# A nanobody against a DUF5675 domain-containing protein

The target, a DUF5675 domain-containing protein: MNVLLQRTYYKEGTNSALFYNGQFLGFAIELPWLNNERNVSCIPEGEYELKARYSVKFKHHLHLTNVEERSLILLHPANNAKRELRGCIAPVTKLTGIGKGAYSKPLFQKLVSLCYQAFDRNENVLLTIKY

The starting nanobody: QVQLVESGGGLVQPGGSLRLSCAASGIAIGGRPPGWYRQAPGKQRELVARSYSKGDEDYADSVKGRFTISRDNDKSTVYLQMNSLKPEDTAVYYCNINAYVAETGLFRSSWGQGTQVTVSS

Predicted complex (target, then binder):
């Protein structure tokens, strides 16, 4: 199973189109690119395996593995990258500005459902991040 | 493979100018945010300038008003125009770009050899 995050880089944030197996699902927001610096930068372009994760804060969500020099890079709900993200990725149903969106939770839950069904089938989920 | 080759460095007197070039091969720059960095002897590599989509730019405070980053996407080249050079600008200058090459699965955040800039009377 393949998830694509196709980025556009702005000084104040990063906006992406989000695809599941080639089908458009919505958008995503991230921090701006600041050379992979912890807490202030989005993560490098590349391919990352997604794993299921649970926490009290986000309930069932998704964790990116093997991110260079970063830890706990997640997909979780948020509508404002600068206020709510420290390197994580937030799916959003609609972009409202640079690094800003709306209705993150509904799109996030749809993505979690699709990924968890793939995990139940014993399929890997690969996230590709690129321009 | 993605490679970055810096050029245009040299010896220059204070107040002088240089134009650095960074030729990228194996990838189109496109809307990716290339950056110029520098490292003086005994110091850590620091950001000098970065370019984003739609022409937004970042500069280190120490170079604002004197240095200008630019790009030519058709030539896959990034430039740094350095004016009013000071002895404190002496360093090896590097360019960098965050890029992924899908067919090989390779992640490449590459540093080149850099180009030496020396500002001395």
């Amino acid at each position: 199973m393949n998830v694509l995050l196709q980025r556009t880089y702005y000084k104040e944030g990063t906006n992406s189109a989000l695809f599941y197996n080639g089908q458009f699902l919505g958008f995503a927001i991230e921090l701006p690119w600041l050379n992979n610096e912890r807490n202030v930068s989005c993560i490098p372009e590349g391919e990352y395996e997604l794993k299921a994760r649970y926490s009290v804060k986000f309930k069932h969500h998704l964790h990116l593995t093997n991110v260079e020099e970063r830890s706990l890079i997640l997909l979780h709900p948020a509508n404002n990258a600068k206020r709510e993200l420290r390197g994580c990725i937030a799916p959003v149903t609609k972009l409202t500005g640079i690094g800003k969106g709306a209705y993150s939770k509904p799109l996030f839950q749809k993505l979690v459902s699709l990924c968890y069904q793939a995990f139940d089938r014993n399929e890997n989920v690969l996230l590709t991040i690129k321009y | 493979q993605v490679q970055l080759v810096e050029s245009g460095g040299g010896l220059v007197q204070p107040g002088g100018s240089l134009r650095l070039s960074c030729a990228a091969s194996g990838i189109a720059i496109g809307g990716r945010p290339p950056g110029w960095y520098r490292q003086a002897p005994g110091k850590q590599r620091e950001l000098v300038a970065r370019s984003y989509s739609k022409g937004d730019e970042d500069y280190a405070d120490s170079v604002k008003g004197r240095f200008t980053i630019s790009r030519d996407n058709d030539k896959s080249t990034v430039y740094l125009q350095m004016n009013s050079l000071k002895p404190e600008d002496t360093a090896v200058y590097y360019c960098n770009i965050n890029a992924y090459v899908a067919e090989t699965g390779l992640f490449r955040s590459s540093w080149g050899q850099g180009t030496q800039v020396t500002v001395s009377s």

The site is built from two stretches of target strand, R7–Y10 and G46–Y48, and the loops around them, which include K11, P32–N35, P44–E45 and the C-terminal Y131. At the start, the binder's CDR1 lies by target Y131, CDR2 follows target Y9–K11, and CDR3 covers target P44–E47. Numbering runs sequentially along each chain and follows no antibody scheme.

All structures and binding effects here are computed, and none is a laboratory measurement. Each variant carries substitutions in the binder and is made from, and compared with, the running best.

## CDR1 and the target's C terminus

The binder bearing G30→I is predicted to stick far worse than the starting design. G30 only grazes target Y131, and with isoleucine there the complex cannot be modelled with confidence. Glycine may allow a loop conformation that a β-branched residue resists. The starting design remains the running best.

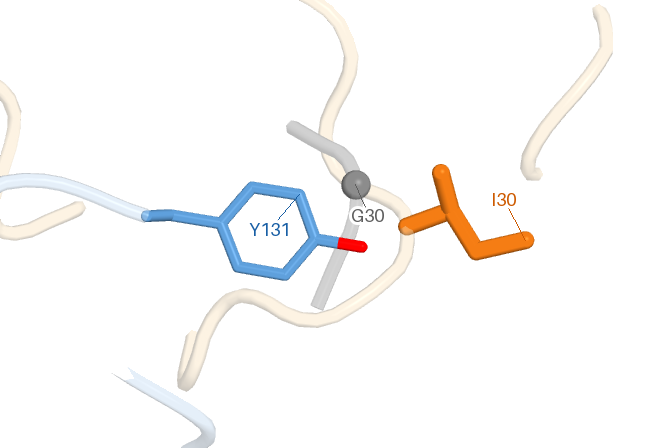
G30→I beside target Y131, with the old side chain in gray, the new one in orange and the target in blue. The close-ups each come from a single predicted structure, whose polar contacts are dashed; the text goes by what most predictions agree on, which may be fewer bonds.

Binding-wise, the A28→V variant is predicted to be improved. Neither alanine nor valine keeps a stable contact with the target, so the interface does not explain the gain. Perhaps the larger side chain helps settle CDR1. This becomes the running best, and V28 is carried forward.

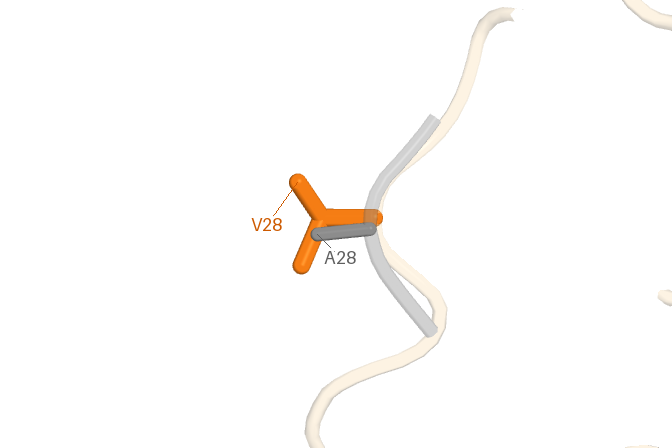
A28→V, with no target residue near enough to draw.

## The target's W33–N35 loop and the flanks of the site

It would seem that R50→G leaves predicted affinity far lower. In CDR2, R50 rests against target L34, whereas glycine holds on to nothing. CDR3 changes too: its G105 gains a backbone hydrogen bond to target E47, while its Y100 leaves target T128. The long arginine side chain probably fills space beside the target loop that glycine leaves empty. R50 stays.

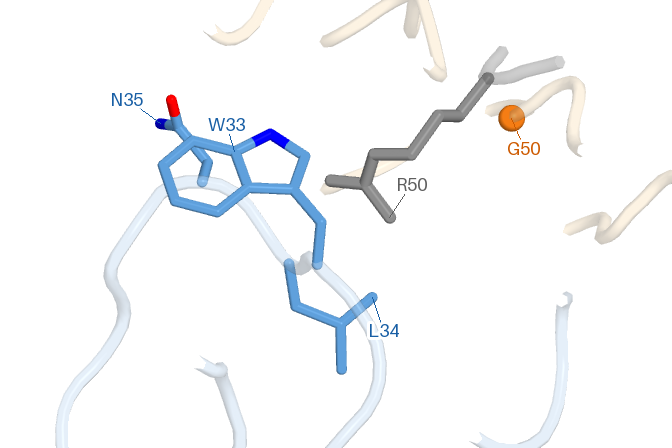
R50→G with target W33, L34 and N35.

The R32→K + R50→Y variant's computed affinity falls steeply. Binder K32 keeps arginine's salt bridge to target E45 but not its contact with target Y131. Binder Y50 adds to the L34 contact by reaching target W33 and hydrogen-bonding to the backbone of target N35. Other contacts appear, but backbone bonds from binder G31 to target Y131 and from binder Y100 to target E45 go. Either substitution could be responsible, and neither is kept.

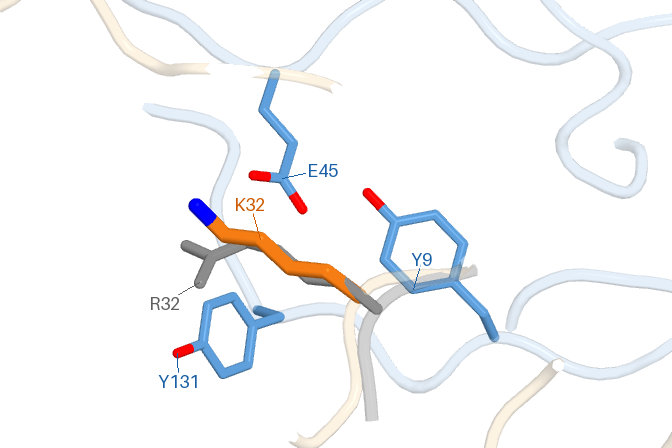
R32→K with target Y9, E45 and Y131.

The binder bearing F107→Y is expected to stick about as well as the running best. In CDR3, F107 leans on target P44, while the tyrosine only brushes target E45, and neighbouring binder R108 gains a salt bridge to target E68. Loss and gain may roughly cancel. The running best still carries A28→V alone.

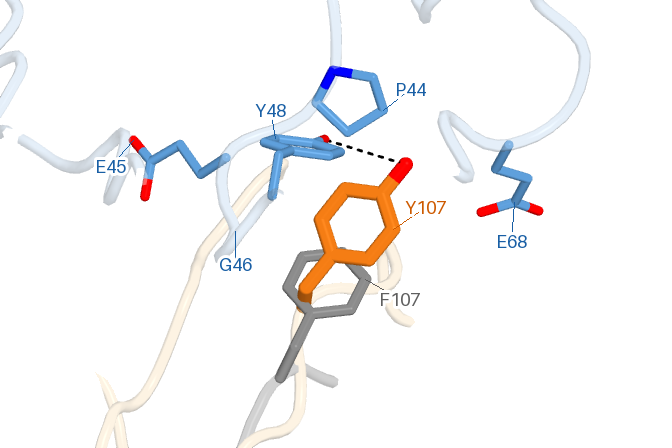
F107→Y with target P44, E45, G46, Y48 and E68.

Modelled binding is severely impaired in the D56→W variant. D56 in CDR2 lies against target K11, and the tryptophan version finds no reliable placement on the target. A small acid is a natural neighbour for lysine, and a bulky, neutral indole may both crowd the spot and remove a favorable charge. D56 is retained.

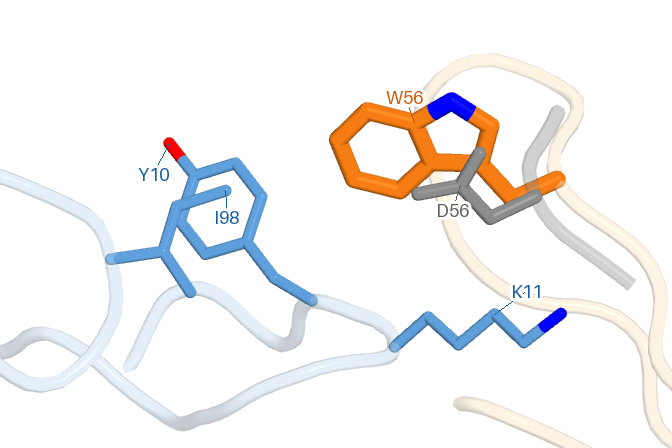
D56→W with target Y10, K11 and I98.

It would seem that G30→L + G31→D leaves computed affinity much lower. Both glycines sit by target Y131, G30 skimming it and G31 hydrogen-bonding to it through the backbone. The variant yields no trustworthy complex and is dropped. This fits the idea that position 30 needs glycine's flexibility, although the aspartate may contribute.

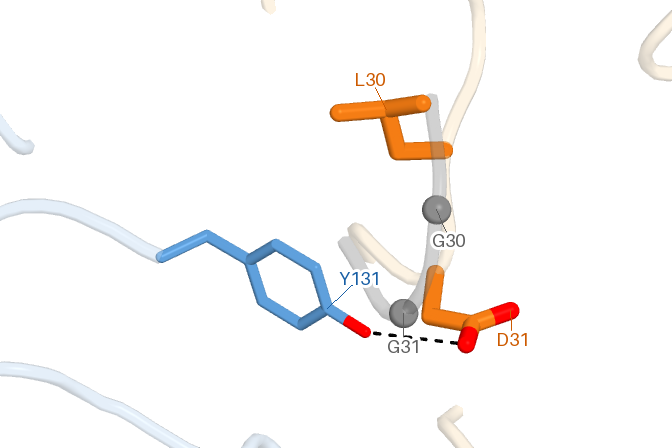
G30→L + G31→D beside target Y131.

## CDR2 and the target's Y9–K11 segment

The K54→E + F107→Y variant's predicted affinity increases. Binder K54 lies against target Y10, and glutamate keeps that contact while adding a hydrogen bond to it, a job well suited to a carboxylate beside a tyrosine hydroxyl. The binder's ring at 107 moves from target P44 to E45. Binder D56 gains a hydrogen bond to the backbone of target K11, and binder N96 bonds to target N35, which binder Y37 no longer touches. Binder R50 shifts from target L34 to W33, and binder G31 loses its bond to target Y131.

Since F107→Y alone makes little difference, the gain probably comes from E54 or from the combination. Both substitutions join V28 in the running best.

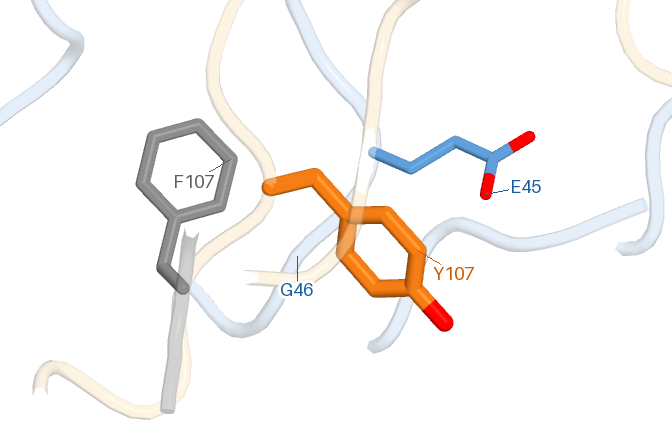
F107→Y with target E45 and G46, the old binder superposed on the new pose.

The binder bearing Y52→S + E57→L is predicted to stick far worse than the running best. Binder Y52 nestles against target Y9, Y10 and K11 and hydrogen-bonds to the backbone of target W33, whereas binder E57 hardly reaches target K11. No convincing bound arrangement emerges for the variant, which is discarded. Losing the well-connected ring is the likelier cause, though the substitutions are not separated.

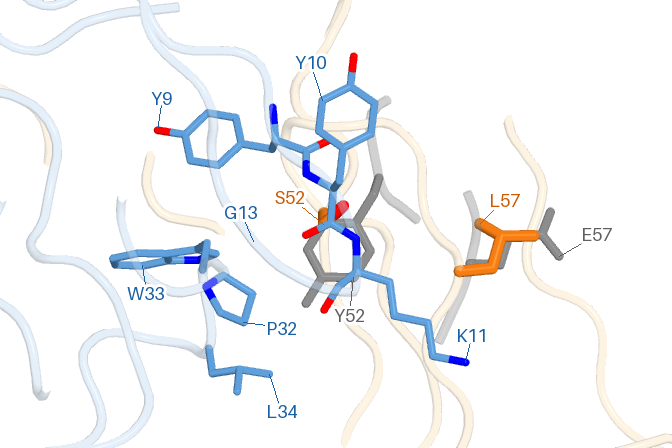
Y52→S + E57→L superposed on the earlier design's pose, with target residues including Y9–K11 and P32–L34.

Binding-wise, the Y52→F + E54→I variant is predicted to be badly impaired. Both new side chains keep their packing partners, but F52 cannot hydrogen-bond to the backbone of target W33, nor I54 to target Y10. Between them, binder S53 loses its hydrogen bonding to target Y9. Binder R50 picks up a bond to the target's W33 backbone, apparently too little to compensate. Shape without polar groups seems insufficient here, and Y52 and E54 stay.

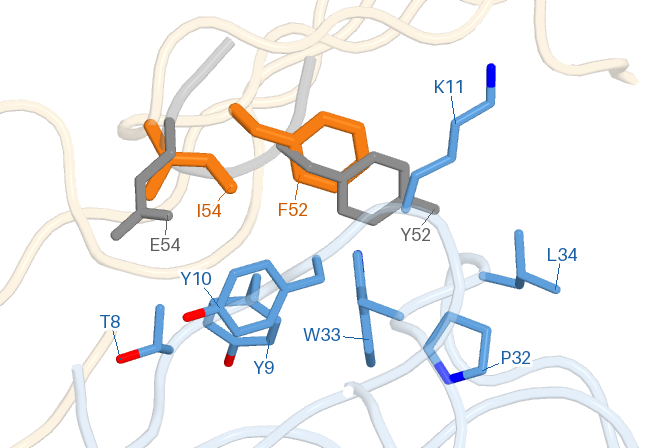
Y52→F + E54→I with target T8–K11 and P32–L34.

It would seem that R32→Y + E54→T leaves modelled affinity far lower. In the running best, R32 pairs with target E45 and lies against target Y131, while E54 bonds to target Y10. The variant's placement is too uncertain to read contacts from. Tyrosine cannot make a salt bridge and threonine has less reach than glutamate, so either could be the cause. Neither is carried forward.

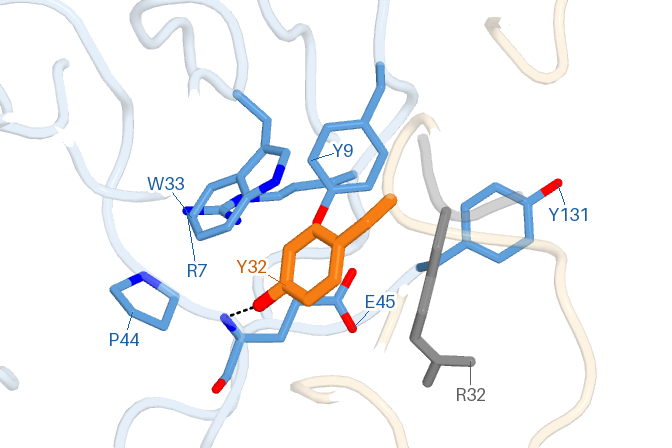
R32→Y with target R7, Y9, W33, P44, E45 and Y131.

## Across the site, from target Y131 to E45–Y48

The G31→Y variant's expected affinity decreases. G31 now only skims target Y9 and Y131, and tyrosine makes a fuller contact with Y131. That added contact does not explain the decline; the cost may lie in the conformation of CDR1. The glycine stays.

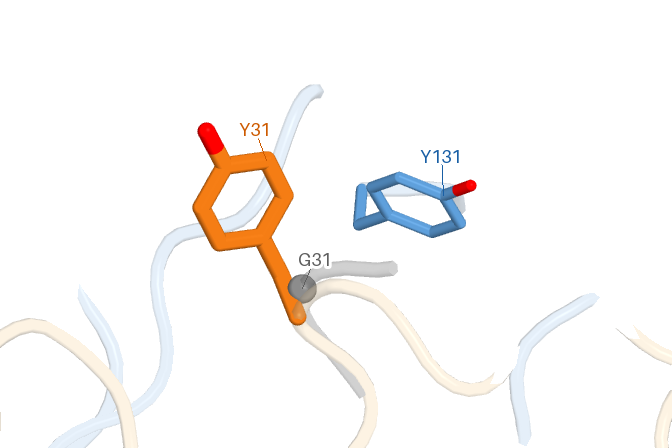
G31→Y beside target Y131.

The binder bearing D56→S + G105→R is modelled as sticking less well than the running best. Serine gives up aspartate's packing and hydrogen bond at target K11, leaving only a glancing touch. Binder G105 has no lasting contact, and arginine there forms a salt bridge with target E47. Binder N96 also loses its bond to target N35. The losses may outweigh the new ion pair, and the variant is set aside.

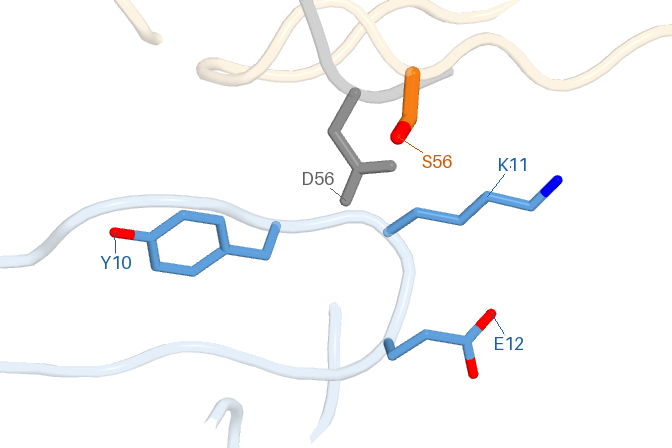
D56→S with target Y10, K11 and E12.

Predicted binding is greatly impaired in the G31→D + Y107→N variant. Where glycine made only light contact, binder D31 meets target T8 and Y131 and bonds to the backbone of target Y9. Binder N107 sits against target Y48, where the tyrosine sat against E45. Meanwhile binder Y52 loses both its contact with target Y9 and its bond to target W33, so the new contacts may come at the expense of CDR2's seating. The running best is unchanged.

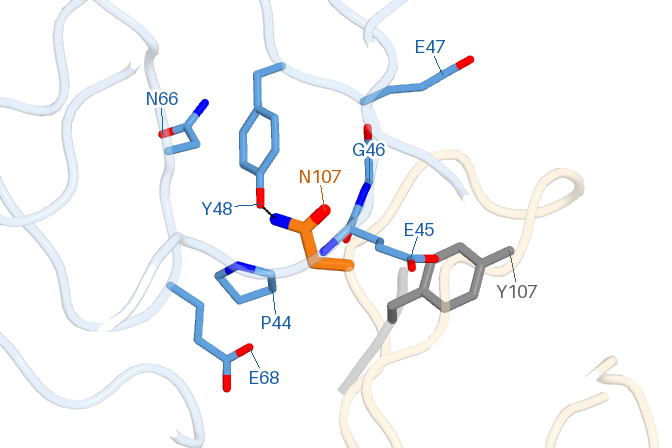
Y107→N with target P44–Y48, N66 and E68.

It would seem that Y107→N alone leaves computed affinity lower. Asparagine scarcely reaches target E45, suggesting that the larger ring is useful there. Despite some gains elsewhere, binder Y52 again leaves target Y9, and binder D56 loses its bond to target K11. The decline is milder than with G31→D included, which implies that the aspartate adds harm in that pairing. Y107 is kept.

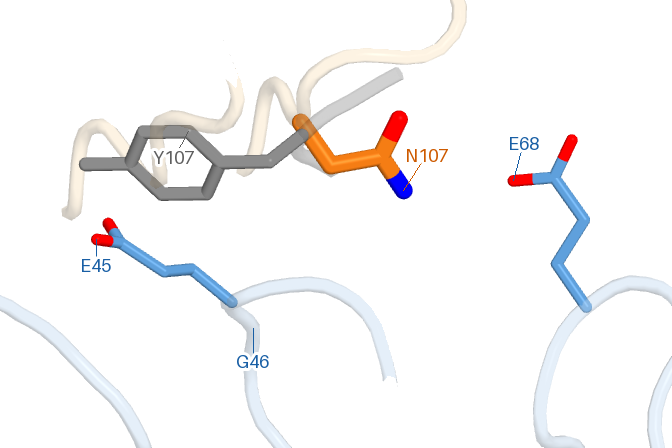
Y107→N with target E45, G46 and E68.

The R32→G + D56→E variant's predicted affinity drops sharply. Binder E56 reproduces aspartate's contacts with target K11. Binder G32, however, merely brushes target Y9 and E45, without arginine's salt bridge or its contact with target Y131. Other contacts rearrange, and binder Y52 loses its bond to target W33. The missing arginine is the more plausible cause, though it is not tested alone, and neither substitution is kept.

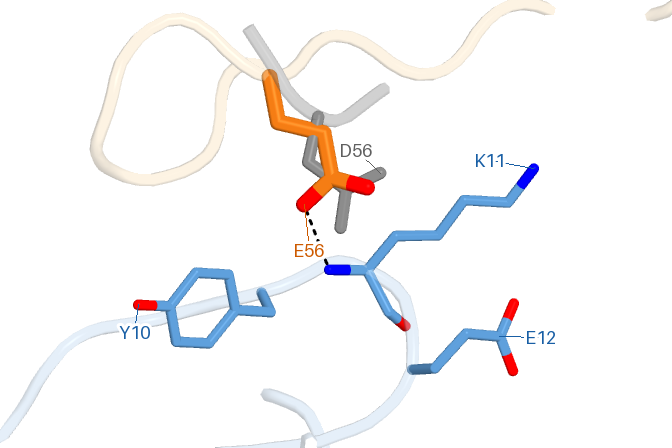
D56→E with target Y10, K11 and E12.

The binder bearing S53→N + L106→R is predicted to stick far better than the running best. Binder N53 preserves serine's hydrogen bonding to the backbone of target Y9 and adds packing against target T8 and Y9. Binder L106 has no settled contact, whereas arginine lies along target G46 and Y48 and hydrogen-bonds to the backbone of target E47 and N66. Its long stem and hydrogen-donating tip plausibly suit a surface with exposed carbonyls. Binder G105 also gains a main-chain bond to target E47, and binder D56 reaches target Y10. Both substitutions add contacts, so the credit cannot be divided, and both are kept.

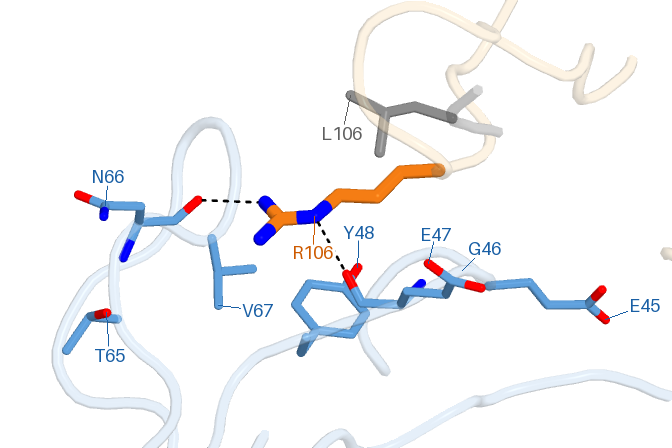
L106→R with target E45–Y48 and T65–V67.

## The whole interface

The overall best design carries A28→V + S53→N + K54→E + L106→R + F107→Y. It is predicted to bind far better than the start, and its interface is modelled with confidence.

Its sequence: QVQLVESGGGLVQPGGSLRLSCAASGIVIGGRPPGWYRQAPGKQRELVARSYNEGDEDYADSVKGRFTISRDNDKSTVYLQMNSLKPEDTAVYYCNINAYVAETGRYRSSWGQGTQVTVSS

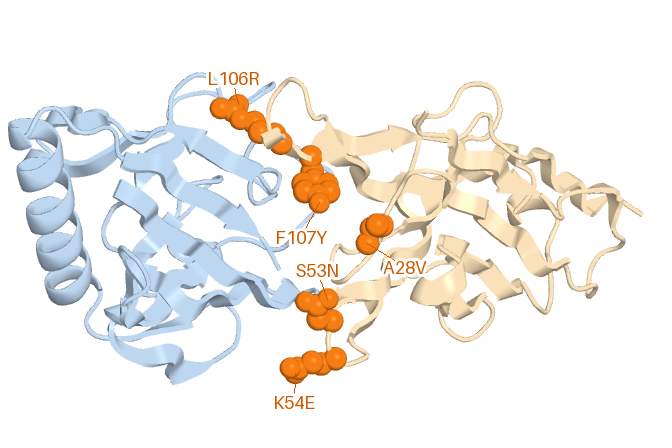
The final complex, with the target in pale blue, the binder in pale orange and the side chains that differ from the start as orange spheres.

The predictions favor a CDR2 that combines packing with hydrogen bonds along target T8–K11. That means tyrosine at 52, whose hydroxyl can reach the backbone of target W33, asparagine at 53 against the strand, glutamate at 54 for target Y10, and aspartate at 56 beside target K11. Binder R50, P33 and N98 gather around target W33.

In CDR3, they favor arginine at 106, reaching the target backbone at E47 and N66, and an aromatic ring at 107 by target P44–E45. Binder R108 supports these by pairing with target E68, and binder S109 by bonding to target N35. In CDR1, they favor valine at 28, glycines at 30 and 31, and arginine at 32 to span target E45 and Y131, although position 32 is only ever changed alongside another.

The changes to avoid, on these predictions, are larger residues at the CDR1 glycines, tryptophan at 56, glycine at 50, a small polar residue at 107, and stripping the polar groups from 52 and 54 together. A new contact is no guarantee of better predicted binding, especially when the existing hold on target Y9–K11, W33 or E45 loosens as it forms.